# Substitutions in a minibinder against an Actinomycetes NUDIX hydrolase

The target was a NUDIX hydrolase from Actinomycetes: MSHSAAVDREQMRSHSNGQDWLVSWHPGADEPAGTPHGAAGVCVSGAGQLVLISEDGRHWGFPGGRPESGESAEDTLRREVREEACATVISARLLGFARGECVAGRQRGVVLVRSFWRAEVEVRDWEPRFEIRHRRIVPAAEAKQHISELDETATRITYRALAEAGLG

The starting minibinder was: NPFEKLYADLNAEVQKIVDNPDSTEEDVEAAIAKYAAKFDELSKDLSDDDRKKYKKEFMAHARYGKKLMRRKLRLTGKSDEPKFLAR

Predicted structure:
């Protein structure tokens, strides 16, 4: 009953800095077990536009990041969207979670969970102050054409979040 | 701004930590905690509204410092951040 599609139970793999992660997508509101590791936003502005960000101008994805002390996931979302995309969250809807378990390397046994949200935003003047140096506003219908994360599994998670947001 | 020196001192100390090849995220957190204590002492006689305003500014400087360190760790191959989260 709480079961979704079989694809959503498929394990993905990611390797970074000598560590192997088993990654899964968990649609809906039931947060999987693990350590909360922040939030990311599918940021939609008026007339069906999607807001994307990039550190290097070559790899594009969602605003997001780790929580600060005392933050809820929605607090993290609002702060990261403001800081990384120069946008204000007007309303937000939880889409699901990416869960990763480290199965090899120095973090073996660590389980991290990041929430993904559809965020209705008002875009503000671009004033980059942090490591994110580029912003792009694209038609939401073209989202997949513009998203390219460094990690293939990150891209697949991004596509899952787009689908849950009704954009993919 | 009565806290501009405090912010500048925090930023300088964090930059020194970031420039040290052996530093860790914990070193930045310790510096932030030290300056948070200084902020609390300097702000104790402020109105609640003024204290909130300047605390928000302090926290923004602290976040900048943390993100600077995280970027350094990514660029030098020392980051524990899993790639599937992108950051």
């Amino acid at each position: 009953m709480s079961h979704s599609a079989a694809v959503d139970r498929e394990q993905m793999r990611s390797h970074s800095n000598g560590q192997d992660w088993l990654v899964s997508w968990h649609p809906g509101a039931d947060e999987p077990a693990g350590t909360p590791h922040g939030a990311a936003g599918v940021c939609v502005s008026g007339a069906g536009q999607l807001v994307l960000i990039s550190e290097d101008g070559r790899h594009w994805g969602f605003p997001g990041g780790r929580p600060e002390s005392g933050e809820s996931a929605e607090d993290t979302l609002r702060r990261e969207v403001r800081e990384e995309a120069c946008a204000t969250v007007i309303s937000a809807r939880l889409l699901g979670f990416a869960r990763g378990e480290c199965v090899a390397g120095r973090q073996r046994g660590v389980v991290l969970v990041r929430s993904f949200w559809r965020a209705e935003v008002e875009v503000r003047d671009w004033e980059p102050r942090f490591e994110i140096r580029h912003r792009r506003i694209v038609p939401a219908a073209e989202a997949k054409q513009h998203i390219s994360e460094l990690d293939e599994t990150a891209t697949r998670i991004t596509y899952r979040a787009l689908a849950e947001a009704g954009l993919g | 701004n009565p806290f501009e020196k405090l912010y500048a001192d925090l930023n300088a100390e964090v930059q020194k930590i970031v420039d040290n090849p052996d530093s860790t995220e914990e070193d930045v957190e310790a510096a932030i905690a030290k300056y948070a204590a200084k902020f609390d002492e300097l702000s104790k006689d402020l109105s609640d509204d003024d204290r909130k305003k300047y605390k928000k500014e302090f926290m923004a400087h602290a976040r900048y410092g943390k993100k600077l360190m995280r970027r350094k760790l990514r660029l030098t191959g020392k980051s524990d951040e899993p790639k599937f989260l992108a950051r």

All the structures here were computed, and the binding outcomes are predictions drawn from them, not measurements.

Variant 1. Compared with the starting design, the first baseline, the binder carrying K83->L showed a gain in predicted affinity. In the binder's C-terminal loop, lysine had rested against the target's S16 and D151. Leucine kept only the D151 contact, while elsewhere binder E57 gained a salt bridge to target R129 and binder D80 a hydrogen bond to target Q19. The loop may have settled better without the lysine. This variant became the baseline.

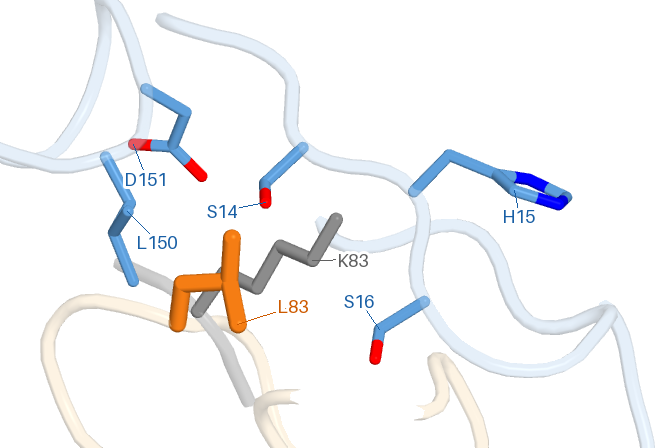
K83->L near target S14, H15, S16, L150 and D151, with the old side chain in gray, the new one in orange and target residues in blue. Each close-up shows one of several predicted models, with close polar atoms joined by dashes; the text follows the consensus of the predictions, so the two can differ.

Variant 2. With L83->E introduced, the modeled affinity held steady. Glutamate lay against the target's L150 and A154 instead of D151, close to the like charge of target E149. Since an acid did about as well as leucine, the earlier gain probably owed more to removing lysine than to adding a hydrophobic group. The baseline kept L83.

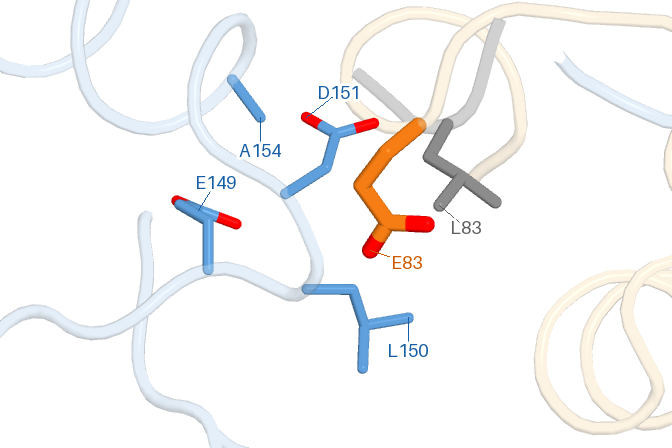
L83->E beside target E149, L150, D151 and A154.

Variant 3. The prediction for R70->D was, in short, far worse. Arginine, on the binder's third helix, had lain against target R66 despite their shared charge, and aspartate formed a salt bridge there instead. That looks attractive locally, but the bridges from binder E25 to target R66 and from binder E57 to target R129 disappeared. Arginine's packing may have supported the wider interface, and R70 stayed.

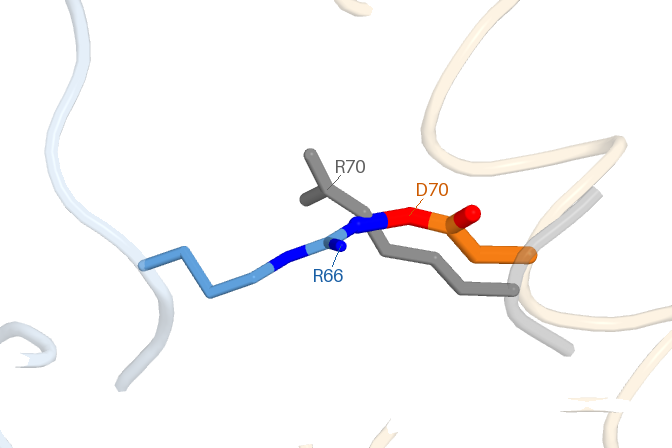
R70->D beside target R66.

Variant 4. Relative to the baseline, the binder carrying F84->A gained predicted affinity. This loop phenylalanine had touched the target's strand residues V23 and A98 and helix residues T153 and A154. Alanine sat against the helix alone, at T153, A154 and I157, suggesting that a small side chain let the loop fit more comfortably. A84 joined L83 in the baseline.

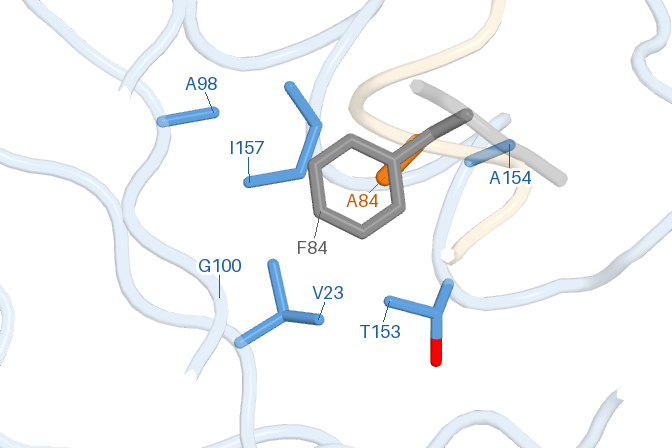
F84->A among target V23, A98, G100, T153, A154 and I157.

Variant 5. With R74->N in the third helix, the computed affinity fell. Arginine had formed a salt bridge with target E55, albeit near the positive target R133, whereas asparagine only grazed target L150. The shorter, neutral side chain could not replace that bridge, which was the likely cost. The baseline retained R74.

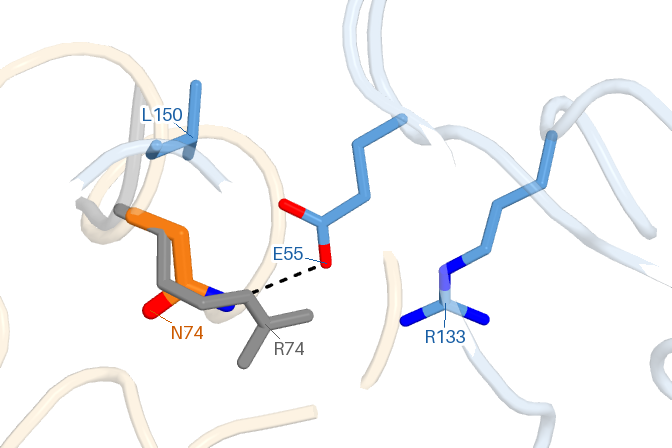
R74->N with target E55, R133 and L150.

Variant 6. If I had to sum up the prediction for Y64->H in a word, it would be better. Tyrosine, on the third helix, had leaned on target F130. Histidine preserved that contact and also reached target E131, hydrogen bonding to both its backbone and its side chain. The compact polar ring seemed well suited to this target loop, and a new salt bridge from binder R71 to target E55 may have helped. H64 was carried into the baseline.

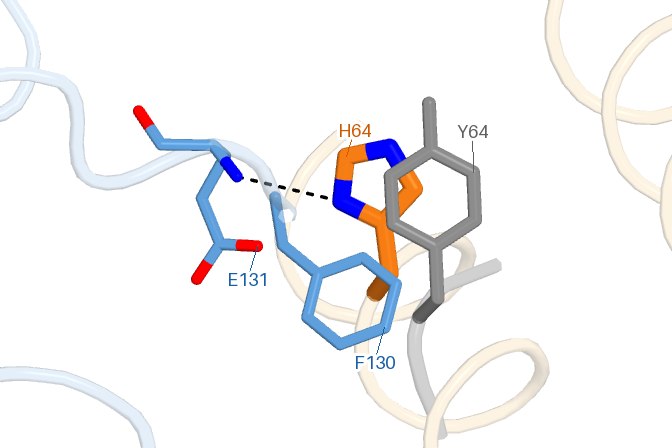
Y64->H beside target F130 and E131.

Variant 7. Against that baseline, the binder carrying R63->K showed a large loss of predicted affinity. Lysine retained this third-helix position's salt bridges to target E68 and E83, but lay against target F130 rather than along target E68 and R79. Binder A60 and H61 also lost their hold on F130. The charge was unchanged, so arginine's reach and flat guanidinium group probably mattered. R63 was kept.

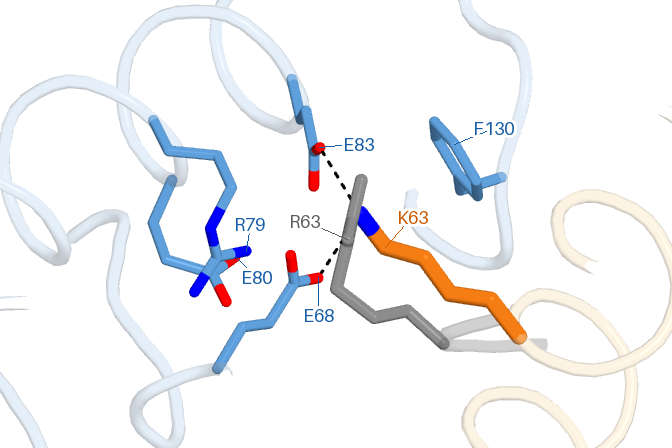
R63->K among target E68, R79, E80, E83 and F130.

Variant 8. With E57->D introduced, the expected affinity stayed about level. The shorter acid still bridged from the third helix to target R129, and binder R71 added a bridge to target D56. Either length of acid apparently served, and the baseline was unchanged.

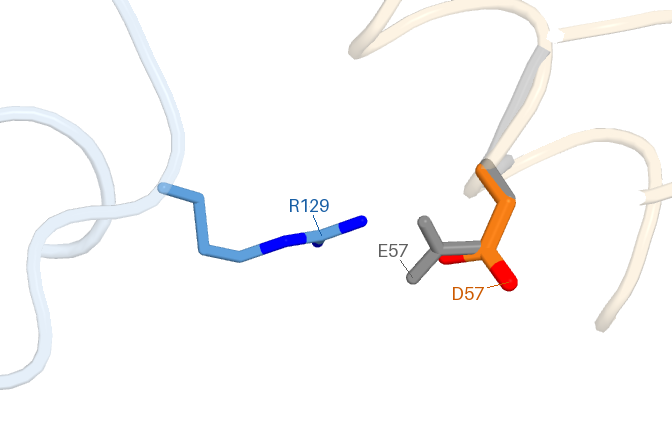
E57->D beside target R129.

Variant 9. In a word, the prediction for L85->Q was neutral. This loop leucine had nestled against the target's strand residues A98, L112, V113 and R114. Glutamine kept the L112 contact and the backbone hydrogen bond to R114, and added hydrogen bonds to the backbones of A98 and L112. These may have offset the lost packing. L85 remained.

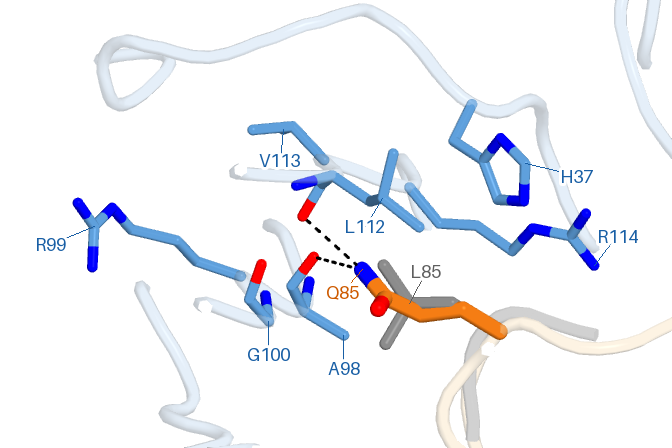
L85->Q among target H37, A98, R99, G100, L112, V113 and R114.

Variant 10. Compared with the baseline, the binder carrying L85->F showed essentially no change in predicted affinity. The ring covered leucine's partners and extended to target V23, H37, R99 and G100, but the backbone hydrogen bonds from binder positions 85 and 86 to target R114 were lost. Broader packing seemed to be traded for backbone pairing, and the baseline again kept leucine.

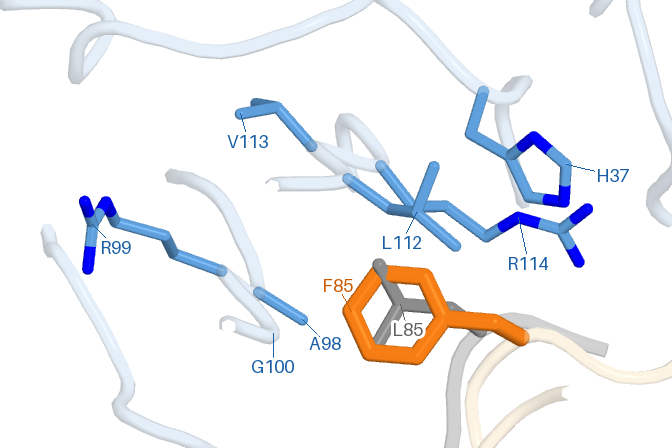
L85->F among target H37, A98, R99, G100, L112, V113 and R114.

Variant 11. With E25->L in the second helix, the modeled affinity fell steeply. Glutamate had only brushed target R66 in the baseline, and leucine found no stable partner. Farther away, binder E57, H61 and H64 lost interactions with the target's R129 to E131 stretch. Losing an acid near R66 may have contributed, but the local contacts did not explain so large a drop. E25 stayed.

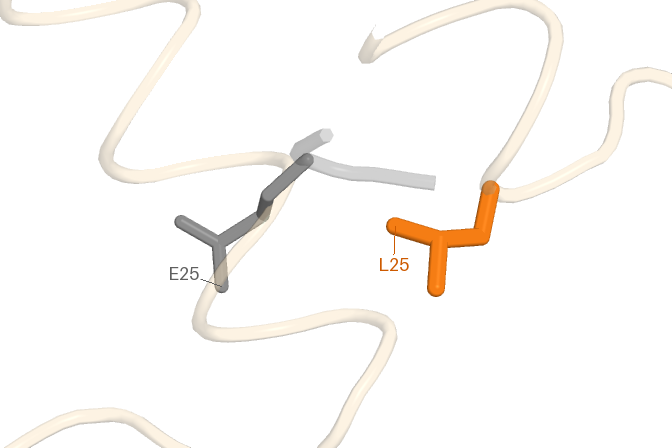
E25->L, with the old binder overlaid on the new pose and no target residue near enough to draw.

Variant 12. Put in one word, the predicted result of H64->I was worse. Isoleucine touched target R129 and F130 but gave up histidine's packing and hydrogen bonds with target E131. Tyrosine had lacked those bonds too, which supported the inference that they gave histidine its advantage. The baseline retained H64.

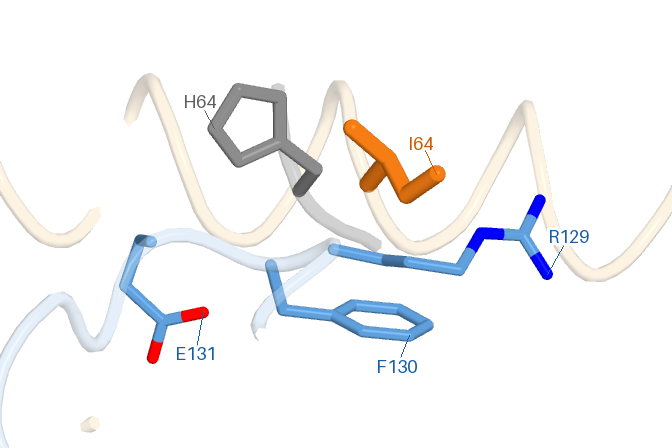
H64->I beside target R129, F130 and E131.

Variant 13. Next to the baseline, the binder carrying A60->R had about the same computed affinity. Arginine maintained this third-helix position's contact with target F130 and formed a salt bridge to target E83, while binder K67 lost its own bridge to that residue. The exchange plausibly left no net benefit, and A60 was kept.

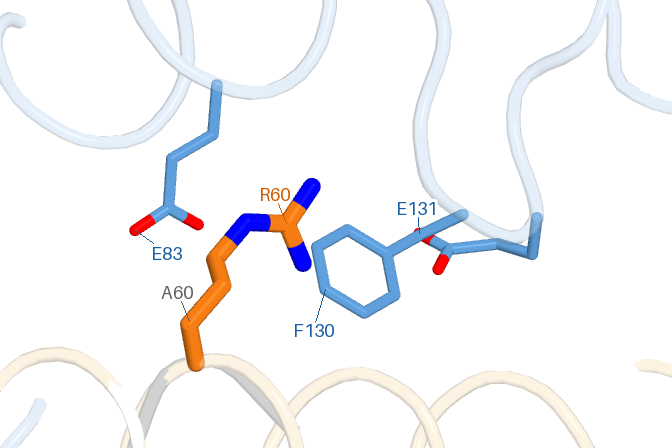
A60->R with target E83, F130 and E131.

Variant 14. With A84->W introduced, the predicted affinity dropped. Tryptophan kept alanine's contacts with target T153 and I157 and spread across the target's strands, including W21, V23, A98 and L112. However, backbone hydrogen bonds from binder G77 to target N17 and binder S79 to target S16 vanished, with S79 switching to N17. As with phenylalanine, bulk here may have compromised the loop's fit. Alanine stayed.

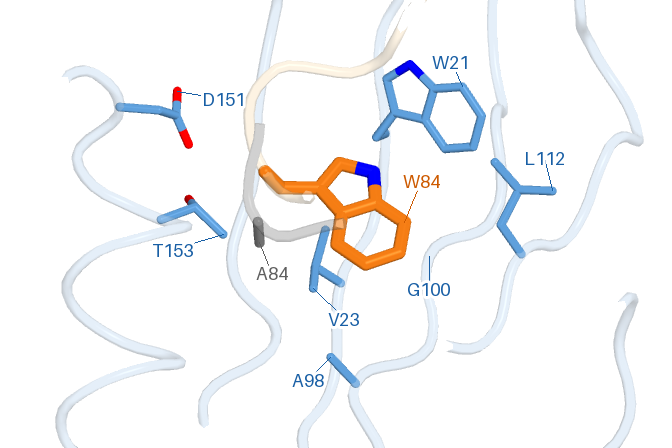
A84->W among target W21, V23, A98, G100, L112, D151 and T153.

Variant 15. My one-word summary of the prediction for A60->V would be worse. Valine touched target F130 as alanine had, but binder H61 lost that same partner and binder H64 lost its hydrogen bond to the backbone of target E131. Arginine had been tolerated, so size alone was an unlikely cause. Valine's branching close to the backbone, often awkward in a helix, was more plausible. The baseline stood.

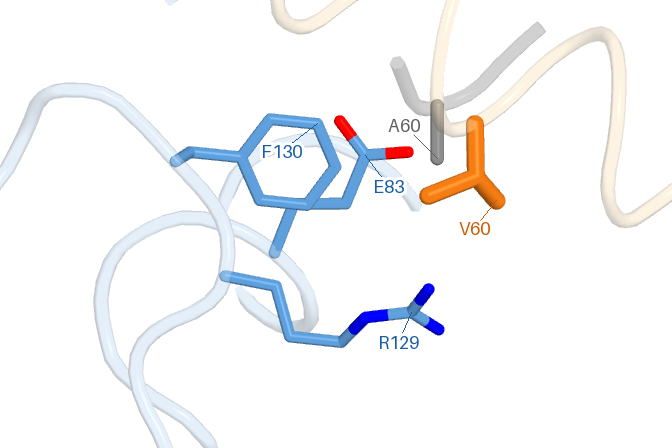
A60->V with target E83, R129 and F130.

Variant 16. In comparison to the baseline, the binder carrying M59->K showed no real change in expected affinity. Methionine, on the third helix, had scarcely reached target E68, and lysine made no lasting contact. The position appeared peripheral, and the substitution was not kept.

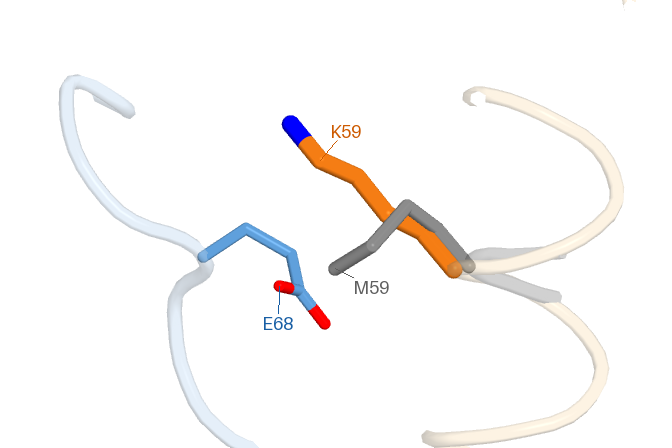
M59->K near target E68.

The best design overall carried K83->L + F84->A + Y64->H. It was predicted to bind far better than the start, with a confidently modeled interface. Its sequence was: NPFEKLYADLNAEVQKIVDNPDSTEEDVEAAIAKYAAKFDELSKDLSDDDRKKYKKEFMAHARHGKKLMRRKLRLTGKSDEPLALAR

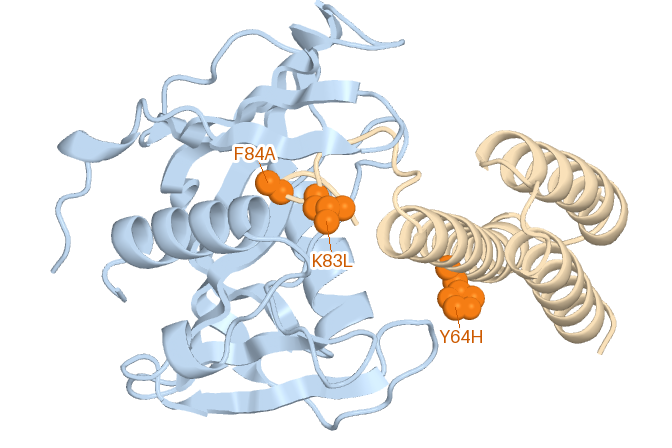
The whole final complex, with the target in pale blue, the binder in pale orange and the side chains that differ from the start as orange spheres.

Taken together, the predictions favored an interface carried by the binder's third helix and C-terminal loop. On the helix, they favored arginine at 63 against target E68, R79 and E83, at 70 against target R66, and at 74 against target E55. Position 64 did best with histidine, which could both touch target F130 and hydrogen bond to target E131. Position 60 accepted alanine or arginine, and 57 either acid. Binder K67 and R87 also formed salt bridges with the target's acidic helix, though neither was varied.

In the loop, the predictions favored leucine or glutamate at 83 and a small alanine at 84, while 85 accepted leucine, glutamine or phenylalanine against the target's strands. They argued against lysine at 63 or 83, aspartate at 70, asparagine at 74, large aromatics at 84, and β-branched residues at 60 or 64. They also strongly favored keeping the binder's E25 over leucine, however little it appeared to touch the target.